# Shaping a minibinder against a four helix bundle

The target is a four helix bundle protein from Gemmatimonas, and the sequence used here may be just one domain of it. The binding site lies mostly along its helices, where hydrophobic side chains sit among charged ones.

Target sequence: MAEIVWRETMSCAPGLSMHTVRQIRTSSESVGANIAEGNRRTPKEFRRYLNIALGSANETDSHLVTLMNRGLIDLRIALQVRDDLATLKRMIIALQKTLL

Starting binder, a 75-residue minibinder: DDDDDDERLDEIVFAWRRAVRRFLSSLNPAMFKALLDEFDDDDDDEEDIVRFFFKYGDGGDDDDPFVRIILRRLR

The two are predicted to dock like this:
């Protein structure tokens, strides 16, 4: 099923696939969800959840790069989101340091 | 179709904004101050964080504890 959706996004009619949108949506929401859940835990556990959030942020960035390279997303919007994503990652890393 | 792509792009932007606002909502003023203190010696990072906060935050006034923390650091 995922291959069929992926194959259709590689067809002659370029556009954002539902699979790709779902991937970015999921990775983006995972960032916030893991930070919120980790904040309820001990500091050691919170650092672990923040690592998961960083992984999800990196996944989101990877998807944005793919869409930019394929010309499937407005370049100005994508670069803005990527810049803000980089700032968020730095904030997460800084937050981890406060929990040592 | 182009109309579908516009709606899907909006979904991506919306999901991103929601994730950022959830992150900012998870911070209390003490955590925010401690976070900014980690950047005291870094050249451009604090300014980027302040800009990020005002872009996605609620845009509070001088009574907002987060705004007070920022204003004290700009002096």
């Amino acid at each position: 099923m995922a291959e069929i959706v992926w194959r259709e996004t590689m067809s002659c009619a370029p556009g954002l696939s539902m699979h790709t949108v779902r991937q970015i949506r999921t990775s983006s929401e995972s960032v916030g969800a893991n930070i919120a859940e980790g904040n309820r835990r001990t500091p050691k556990e919170f650092r672990r959840y923040l690592n998961i959030a960083l992984g999800s942020a990196n996944e989101t960035d990877s998807h944005l790069v793919t869409l930019m390279n394929r010309g499937l997303i407005d370049l100005r919007i994508a670069l803005q989101v990527r810049d803000d994503l980089a700032t968020l990652k730095r904030m997460i890393i800084a937050l981890q340091k406060t929990l040592l | 179709d182009d109309d579908d792509d516009d709606e899907r792009l909006d979904e991506i932007v919306f999901a991103w904004r929601r994730a950022v606002r959830r992150f900012l909502s998870s911070l209390n003023p003490a955590m925010f101050k401690a976070l900014l203190d980690e950047f005291d010696d870094d050249d451009d990072d604090e300014e980027d964080i302040v800009r990020f906060f005002f872009k996605y935050g609620d845009g509070g006034d001088d009574d907002d504890p987060f705004v007070r923390i920022i204003l004290r650091r700009l002096r």

At the start, the binder's helix 1 runs from target L16 toward target N39, while its helices 2 and 3 cover the stretch from target D84 to T98. Every structure and binding outcome here is computed, and nothing has been measured.

Each mutant is built on the baseline, the best design so far, and compared with it. Residues belong to the binder unless marked as the target's.

## The central contacts and helix 2

What do A19->L and L27->F do to predicted binding? Decline, and a large one. A19 rests against target S28 and L27 only grazes target L95, but the mutant has no reliable docked arrangement. Both side chains grow, so crowding is plausible, though neither can be blamed individually.

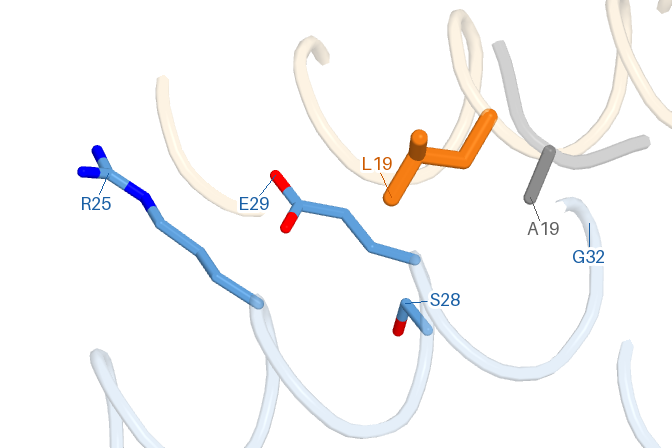
A19->L beside target R25, S28, E29 and G32, with the old side chain gray, the new one orange and target residues blue. Here and below, any dashes link polar atoms that lie close in one sampled model; the description keeps to bonds found in a majority of the models.

Is it true that R8->P, S26->A and D44->N would impair recognition? True, according to the prediction. R8 hydrogen bonds to the backbone of target L16 and touches target L16, M18 and V21, whereas proline, which cannot donate that bond, keeps only V21. A26 leans on target N39 without the backbone hydrogen bond seen with serine, and position 44 makes no lasting contact either way. The lost bonds may matter in this arrangement.

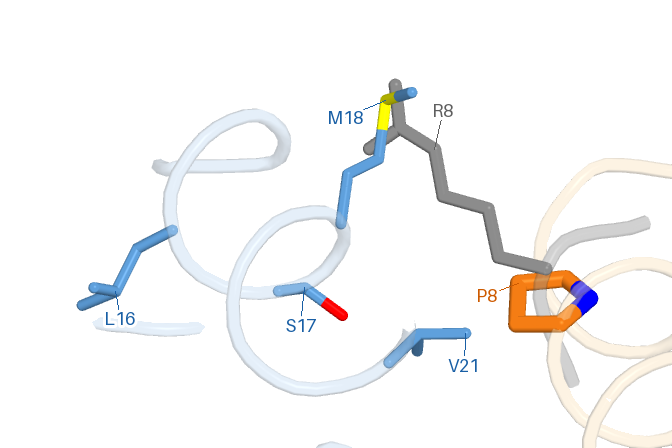
R8->P near target L16, S17, M18 and V21.

What happens when the binder carries L35->F and E38->T? Predicted binding deteriorates. F35 adds target A94 to leucine's contact with target M91. However, the short threonine keeps only A94, where glutamate also reaches target K97 and T98, and K55 stops resting against target D84. Either the added bulk or the reduced reach could be responsible.

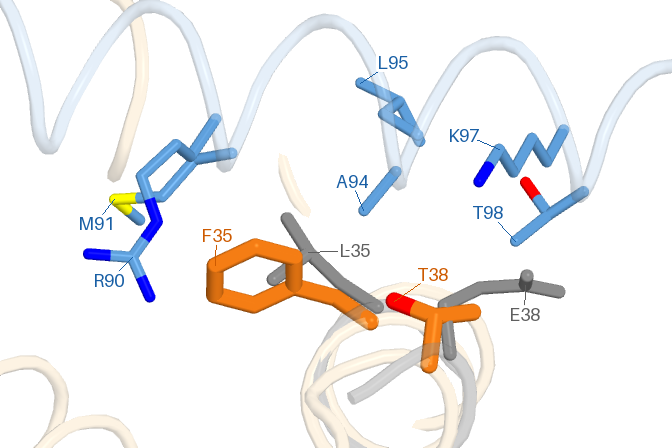
L35->F and E38->T facing target M91, A94, K97 and T98.

Would you agree that F23->I with S26->A makes a better binder? Disagree; it is predicted to bind far worse. F23 sits among target I35, L88 and M91, and the backbone of S26 bonds to target N39. The mutant cannot be placed with confidence. A shorter, branched isoleucine may fit that hydrophobic patch poorly, although the two substitutions are not separated here.

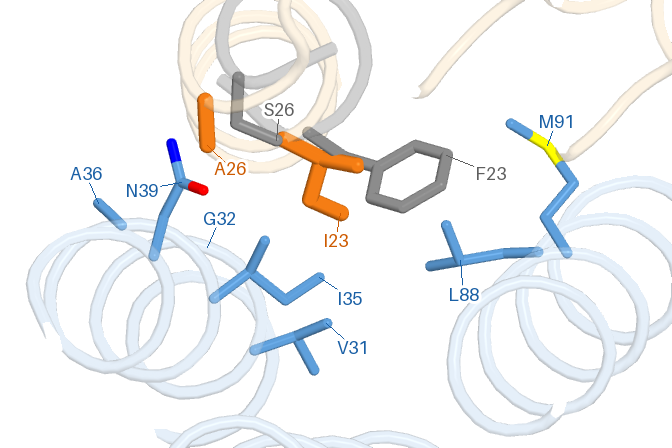
F23->I and S26->A near target I35, N39, L88 and M91.

## The start of helix 1 and the face of helix 3

Which word sums up the predicted effect of E11->K and K55->L? Decline. E11 lies against target V21, while lysine merely brushes target M18, V21 and R25, the last a like charge. Leucine at 55 cannot keep the salt bridge to target D84 and hardly reaches it. Both changes plausibly worsen the charge match.

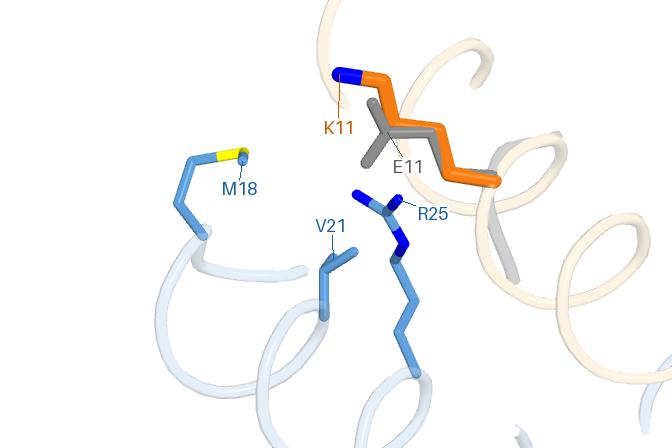
E11->K near target M18, V21 and R25.

Would R8->E, I49->F and K55->L harm recognition? Yes, severely in the prediction. No dependable complex emerges. In the baseline, R8 bonds to the backbone of target L16, I49 touches target M91, and K55 pairs with target D84. Glutamate and leucine cannot make those polar links, and phenylalanine adds bulk, so there are several possible causes.

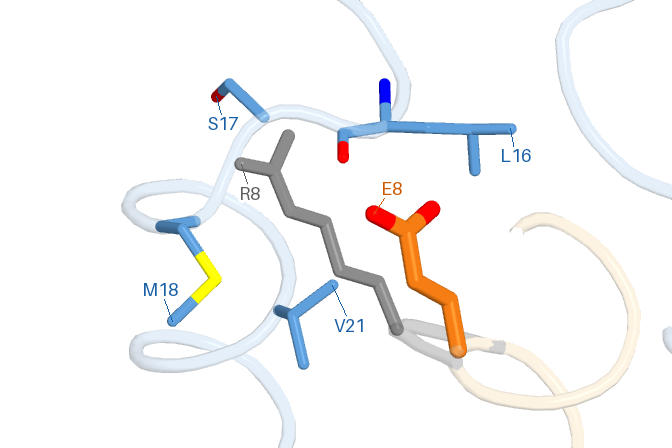
R8->E near target L16, S17, M18 and V21.

How does binding respond to D5->V and I49->L? It is expected to weaken. D5, in a loop, touches target G15 and hydrogen bonds to the backbone of target L16, while valine holds neither. L49 meets target M91 just as isoleucine does, and E38 slips off target T98. Losing the polar tether is a reasonable suspect.

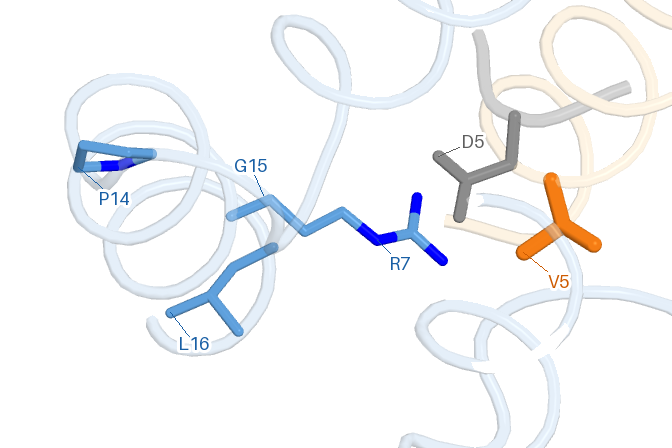
D5->V beside target P14, G15 and L16.

Does a mutant with E11->I and S26->A beat the baseline? Yes, it is predicted to bind better. I11 keeps the contact with target V21, replacing a charge with a hydrocarbon that should suit valine. A26 retains the backbone hydrogen bond to target N39, which needs no serine hydroxyl, and also nestles against that residue. The credit cannot be divided, and both substitutions enter the baseline.

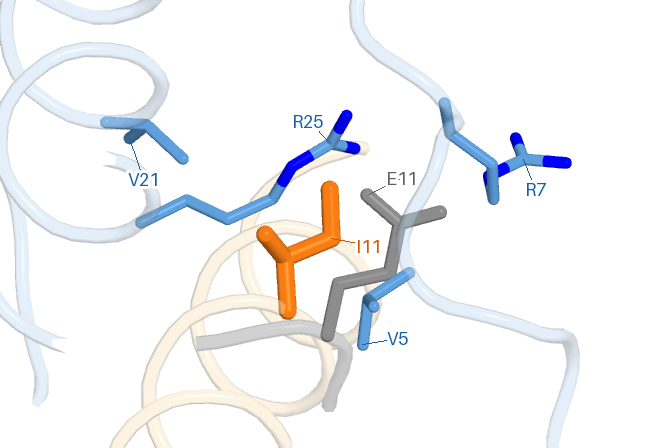
E11->I near target V21 and R25.

## The aromatic side chains and their neighbors

What is the modelled consequence of F23->I and G60->Q? Decline, a steep one. F23 now touches target I92 as well as I35, L88 and M91, while G60 is a loop residue with no stable contact. The mutant has no convincing binding mode. F23->I has now failed with different partners, which points toward the missing ring.

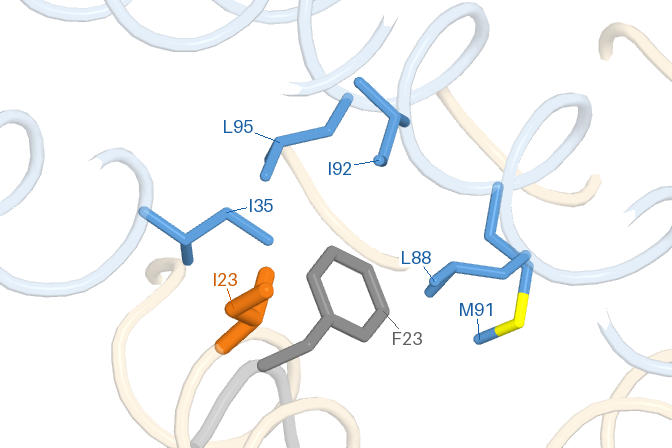
F23->I, with the mutant laid onto the earlier design's pose, among target I35, L88, M91, I92 and L95.

Is it fair to say that L35->F and F52->V impair recognition? It is, and the predicted loss is large. L35 fits against target M91, A94 and L95, and F52 covers target D84, T87, L88 and M91. With one enlarged and the other shrunk, the binder finds no trustworthy placement. Repacking both sides of target M91 together may be too disruptive.

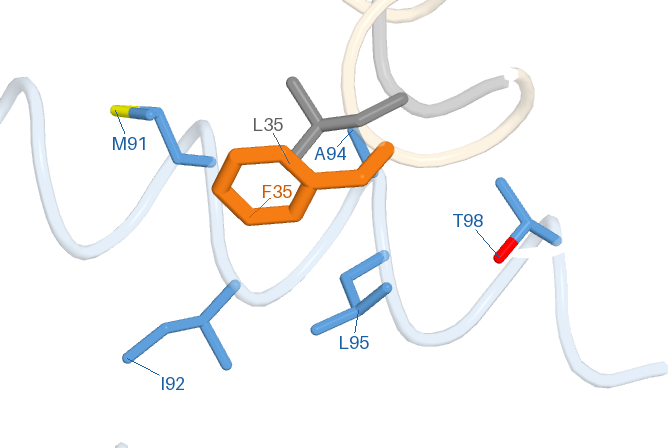
L35->F, with the mutant laid onto the earlier design's pose, near target M91, A94 and L95.

What becomes of binding with W16->I and A34->K? It improves in the prediction. Tryptophan lies across target V81, D84, L85 and L88, whereas isoleucine keeps V81 and reaches target T60 and L64. K34 touches target T98, as alanine does. A19 gains target V31 and V20 gains target L88, although K55 loses its close packing with target D84. The smaller side chain may let helix 1 settle closer, but it is not tested alone. Both substitutions carry forward.

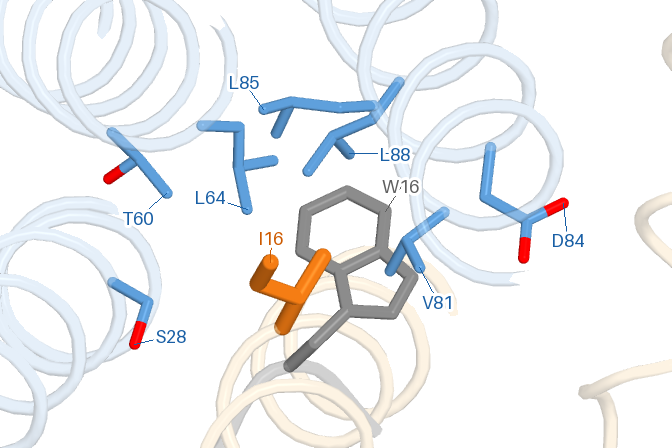
W16->I among target T60, L64, V81, D84, L85 and L88.

## Along helix 1 and around the rim

Would you call the mutant with R22->N and E38->L the stronger binder? No, it is predicted to be weaker. R22 touches target G32, while N22 bonds to that residue's backbone and meets target I35 and A36. L38 keeps target A94 but loses target K97 and T98.

The binder also shifts. D5, I12 and A15 gain target I73, L64 and S28 respectively, but R8 loses target M18 and its bond to target L16, and I11 leaves target V21. The new contacts apparently fail to offset the losses.

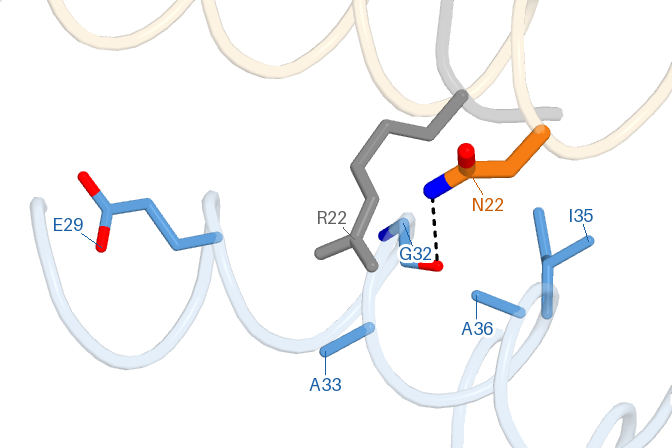
R22->N near target G32, I35 and A36.

What verdict describes predicted binding after K34->S and Y56->H? Decline, by a wide margin. K34 touches target T98, and Y56 both lies against target D84 and hydrogen bonds to it. The mutant's position on the target is uncertain. Histidine may be too short to replace the tyrosine hydroxyl, though serine also shortens the reach at 34.

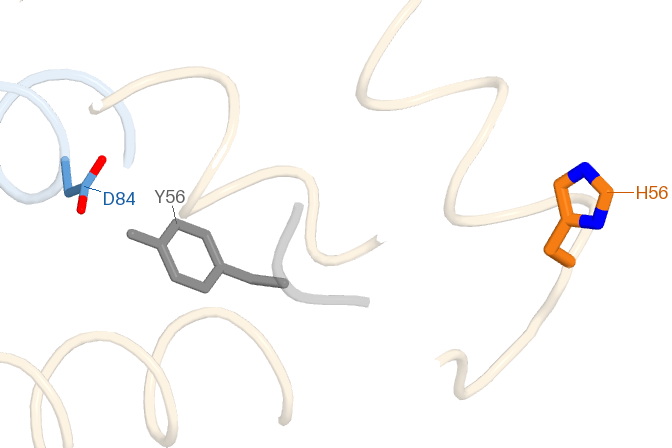
Y56->H, with the mutant laid onto the earlier design's pose, beside target D84.

Is recognition impaired by A15->G, F23->I and F66->V? Yes, the prediction is far worse. A15 touches target R25, F23 now extends to target L95 too, and F66 on helix 4 has no persistent target contact. No credible complex forms. Glycine might loosen the helix and valine might disturb the fold, but F23->I is the recurring suspect.

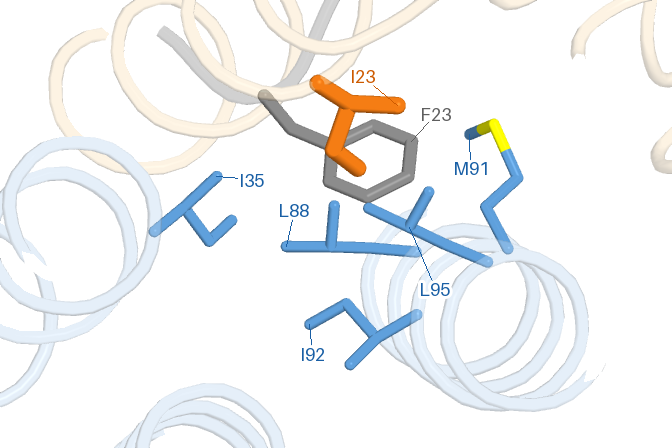
F23->I among target I35, L88, M91, I92 and L95.

What do V13->L and K34->R do to binding? It is expected to fall sharply. L13 still touches target V81, and R34 keeps target T98 while adding a hydrogen bond to its backbone. Further away, R8 loses target L16 and M18, including the hydrogen bond. The larger leucine may nudge the start of helix 1 outward, but the local contacts do not explain so large a drop.

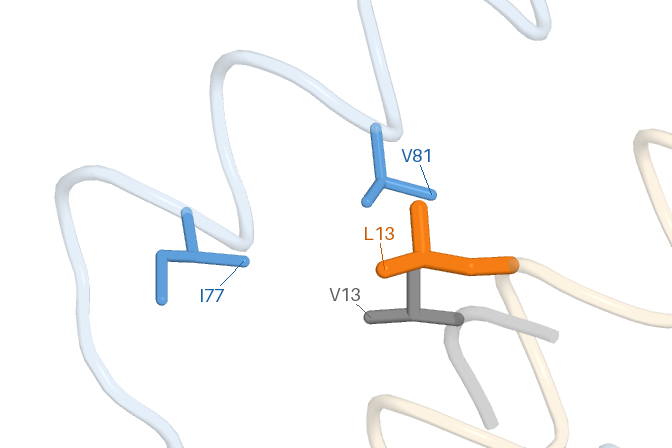
V13->L beside target I77 and V81.

Do R17->A, F23->A and D45->E add up to a better binder? No, modelled binding is worse. A17 gives up arginine's salt bridge to target D84, and E45 touches target R90 without aspartate's salt bridge. Of the ring's broad hydrophobic patch, A23 keeps only target M91. L24 gains M91, while V20 loses target L88. Unlike the isoleucine mutants, this one still docks, which suggests that shape matters at 23 as well as size.

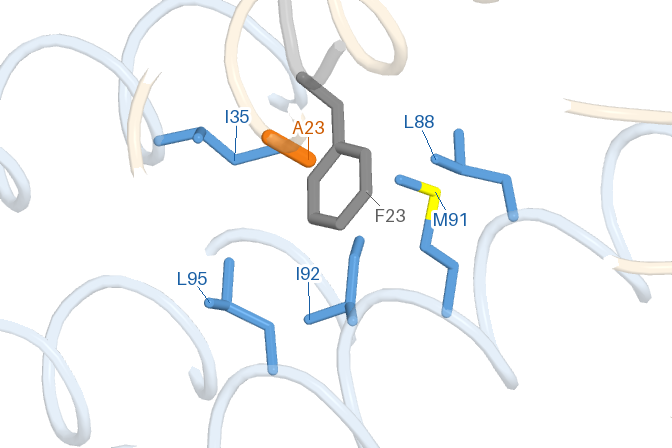
F23->A among target I35, L88, M91, I92 and L95.

## The two ends of the interface

Given one word, how would you describe the predicted effect of R8->P, E38->Q and F52->V? Improvement. P8 gives up the hydrogen bond and target M18 and V21, sitting instead against target L16 and L67. Q38 loses target T98, keeps target A94 and K97, and bonds to the backbone of A94. V52 keeps target D84, T87 and M91 but not L88.

The binder shifts as well. L9 gains target V81 and I12 gains target T60 and L64, while I11 and I12 leave target V21 and A15 leaves target R25. R8->P and F52->V each appeared in a weaker mutant earlier, so their value probably depends on their companions and this new seating. All three join the baseline.

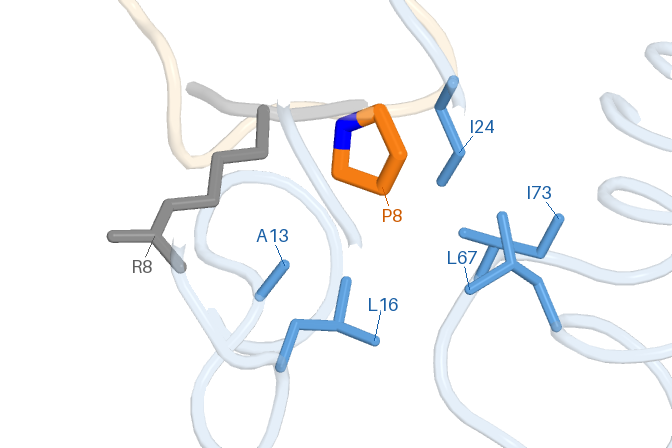
R8->P, with the old binder laid onto the new pose, near target L16, I24, L67 and I73.

Would I12->V, A15->G and D45->P spoil recognition? No, it is predicted to stay about level. V12 keeps target I24, T60 and L64 and adds target V81. G15 only skims target S28, where alanine meets target S28 and E29, and P45 drops the salt bridge to target R90. Elsewhere P8, L9 and F39 gain target I73, A78 and M91 respectively, while V13 leaves target V81 and V52 leaves target D84. Gains and losses seem to cancel, and the baseline stays.

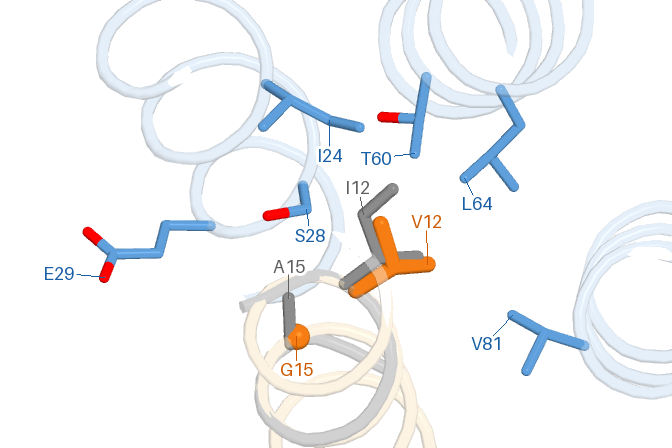
I12->V and A15->G near target I24, S28, E29, T60, L64 and V81.

Where does binding go with L35->F, F39->Y and D45->L? Down, in the prediction. F35 keeps target A94 but trades target L95 for M91. Y39 keeps A94 and loses target R90, which L45 touches without a salt bridge. F23 also loses target I92, and Q38 loses its contact and bond with target A94. Phenylalanine at 35 may displace its neighbors, since every mutant carrying it fares worse, though it never appears alone.

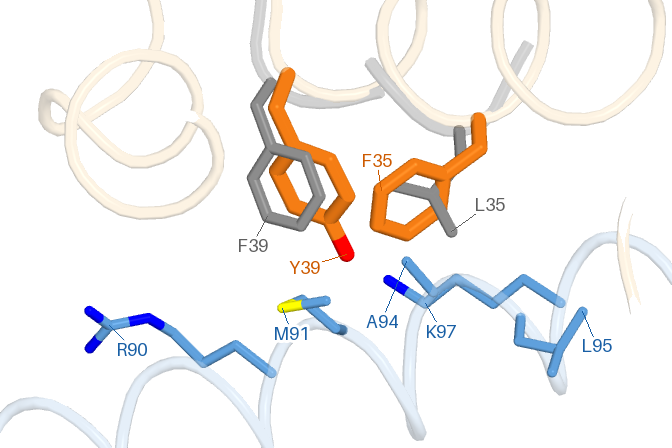
L35->F and F39->Y facing target R90, M91, A94 and L95.

## The whole interface

The best design carries R8->P, E11->I, W16->I, S26->A, A34->K, E38->Q and F52->V. It is predicted to bind far better than the start, with a confidently modelled interface.

Final binder: DDDDDDEPLDIIVFAIRRAVRRFLSALNPAMFKKLLDQFDDDDDDEEDIVRVFFKYGDGGDDDDPFVRIILRRLR

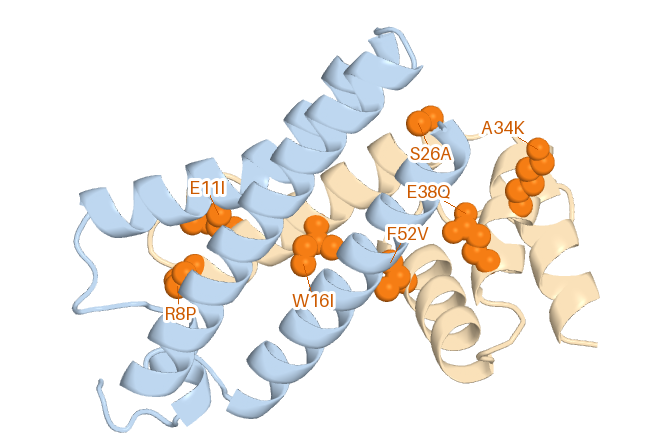
The final complex, with the target pale blue, the binder pale orange and side chains that differ from the start as orange spheres.

The predictions favor compact hydrophobic side chains along helix 1. P8, L9, I12, V13 and I16 cover a patch that includes target L16, I24, L64, V81 and L85, while small alanines at 19 and 26 lie against target V31 and N39. The clearest place for a ring is F23, against target M91, I92 and L95, with L35 and I49 close by. Aromatic bulk appears dispensable at 16 and, in the right company, at 52.

Around that core, they favor matched polar groups: K55 and Y56 for target D84, an acidic side chain such as D48 for target R90, and R22 and Q38 for the backbone of target G32 and A94. The salt bridge from D45 looks more negotiable.

Most substitutions come in groups, so the cautions are inferences. The predictions argue against shrinking F23, enlarging V13, A19 or L35, removing the partners of target D84, and putting threonine or leucine at 38.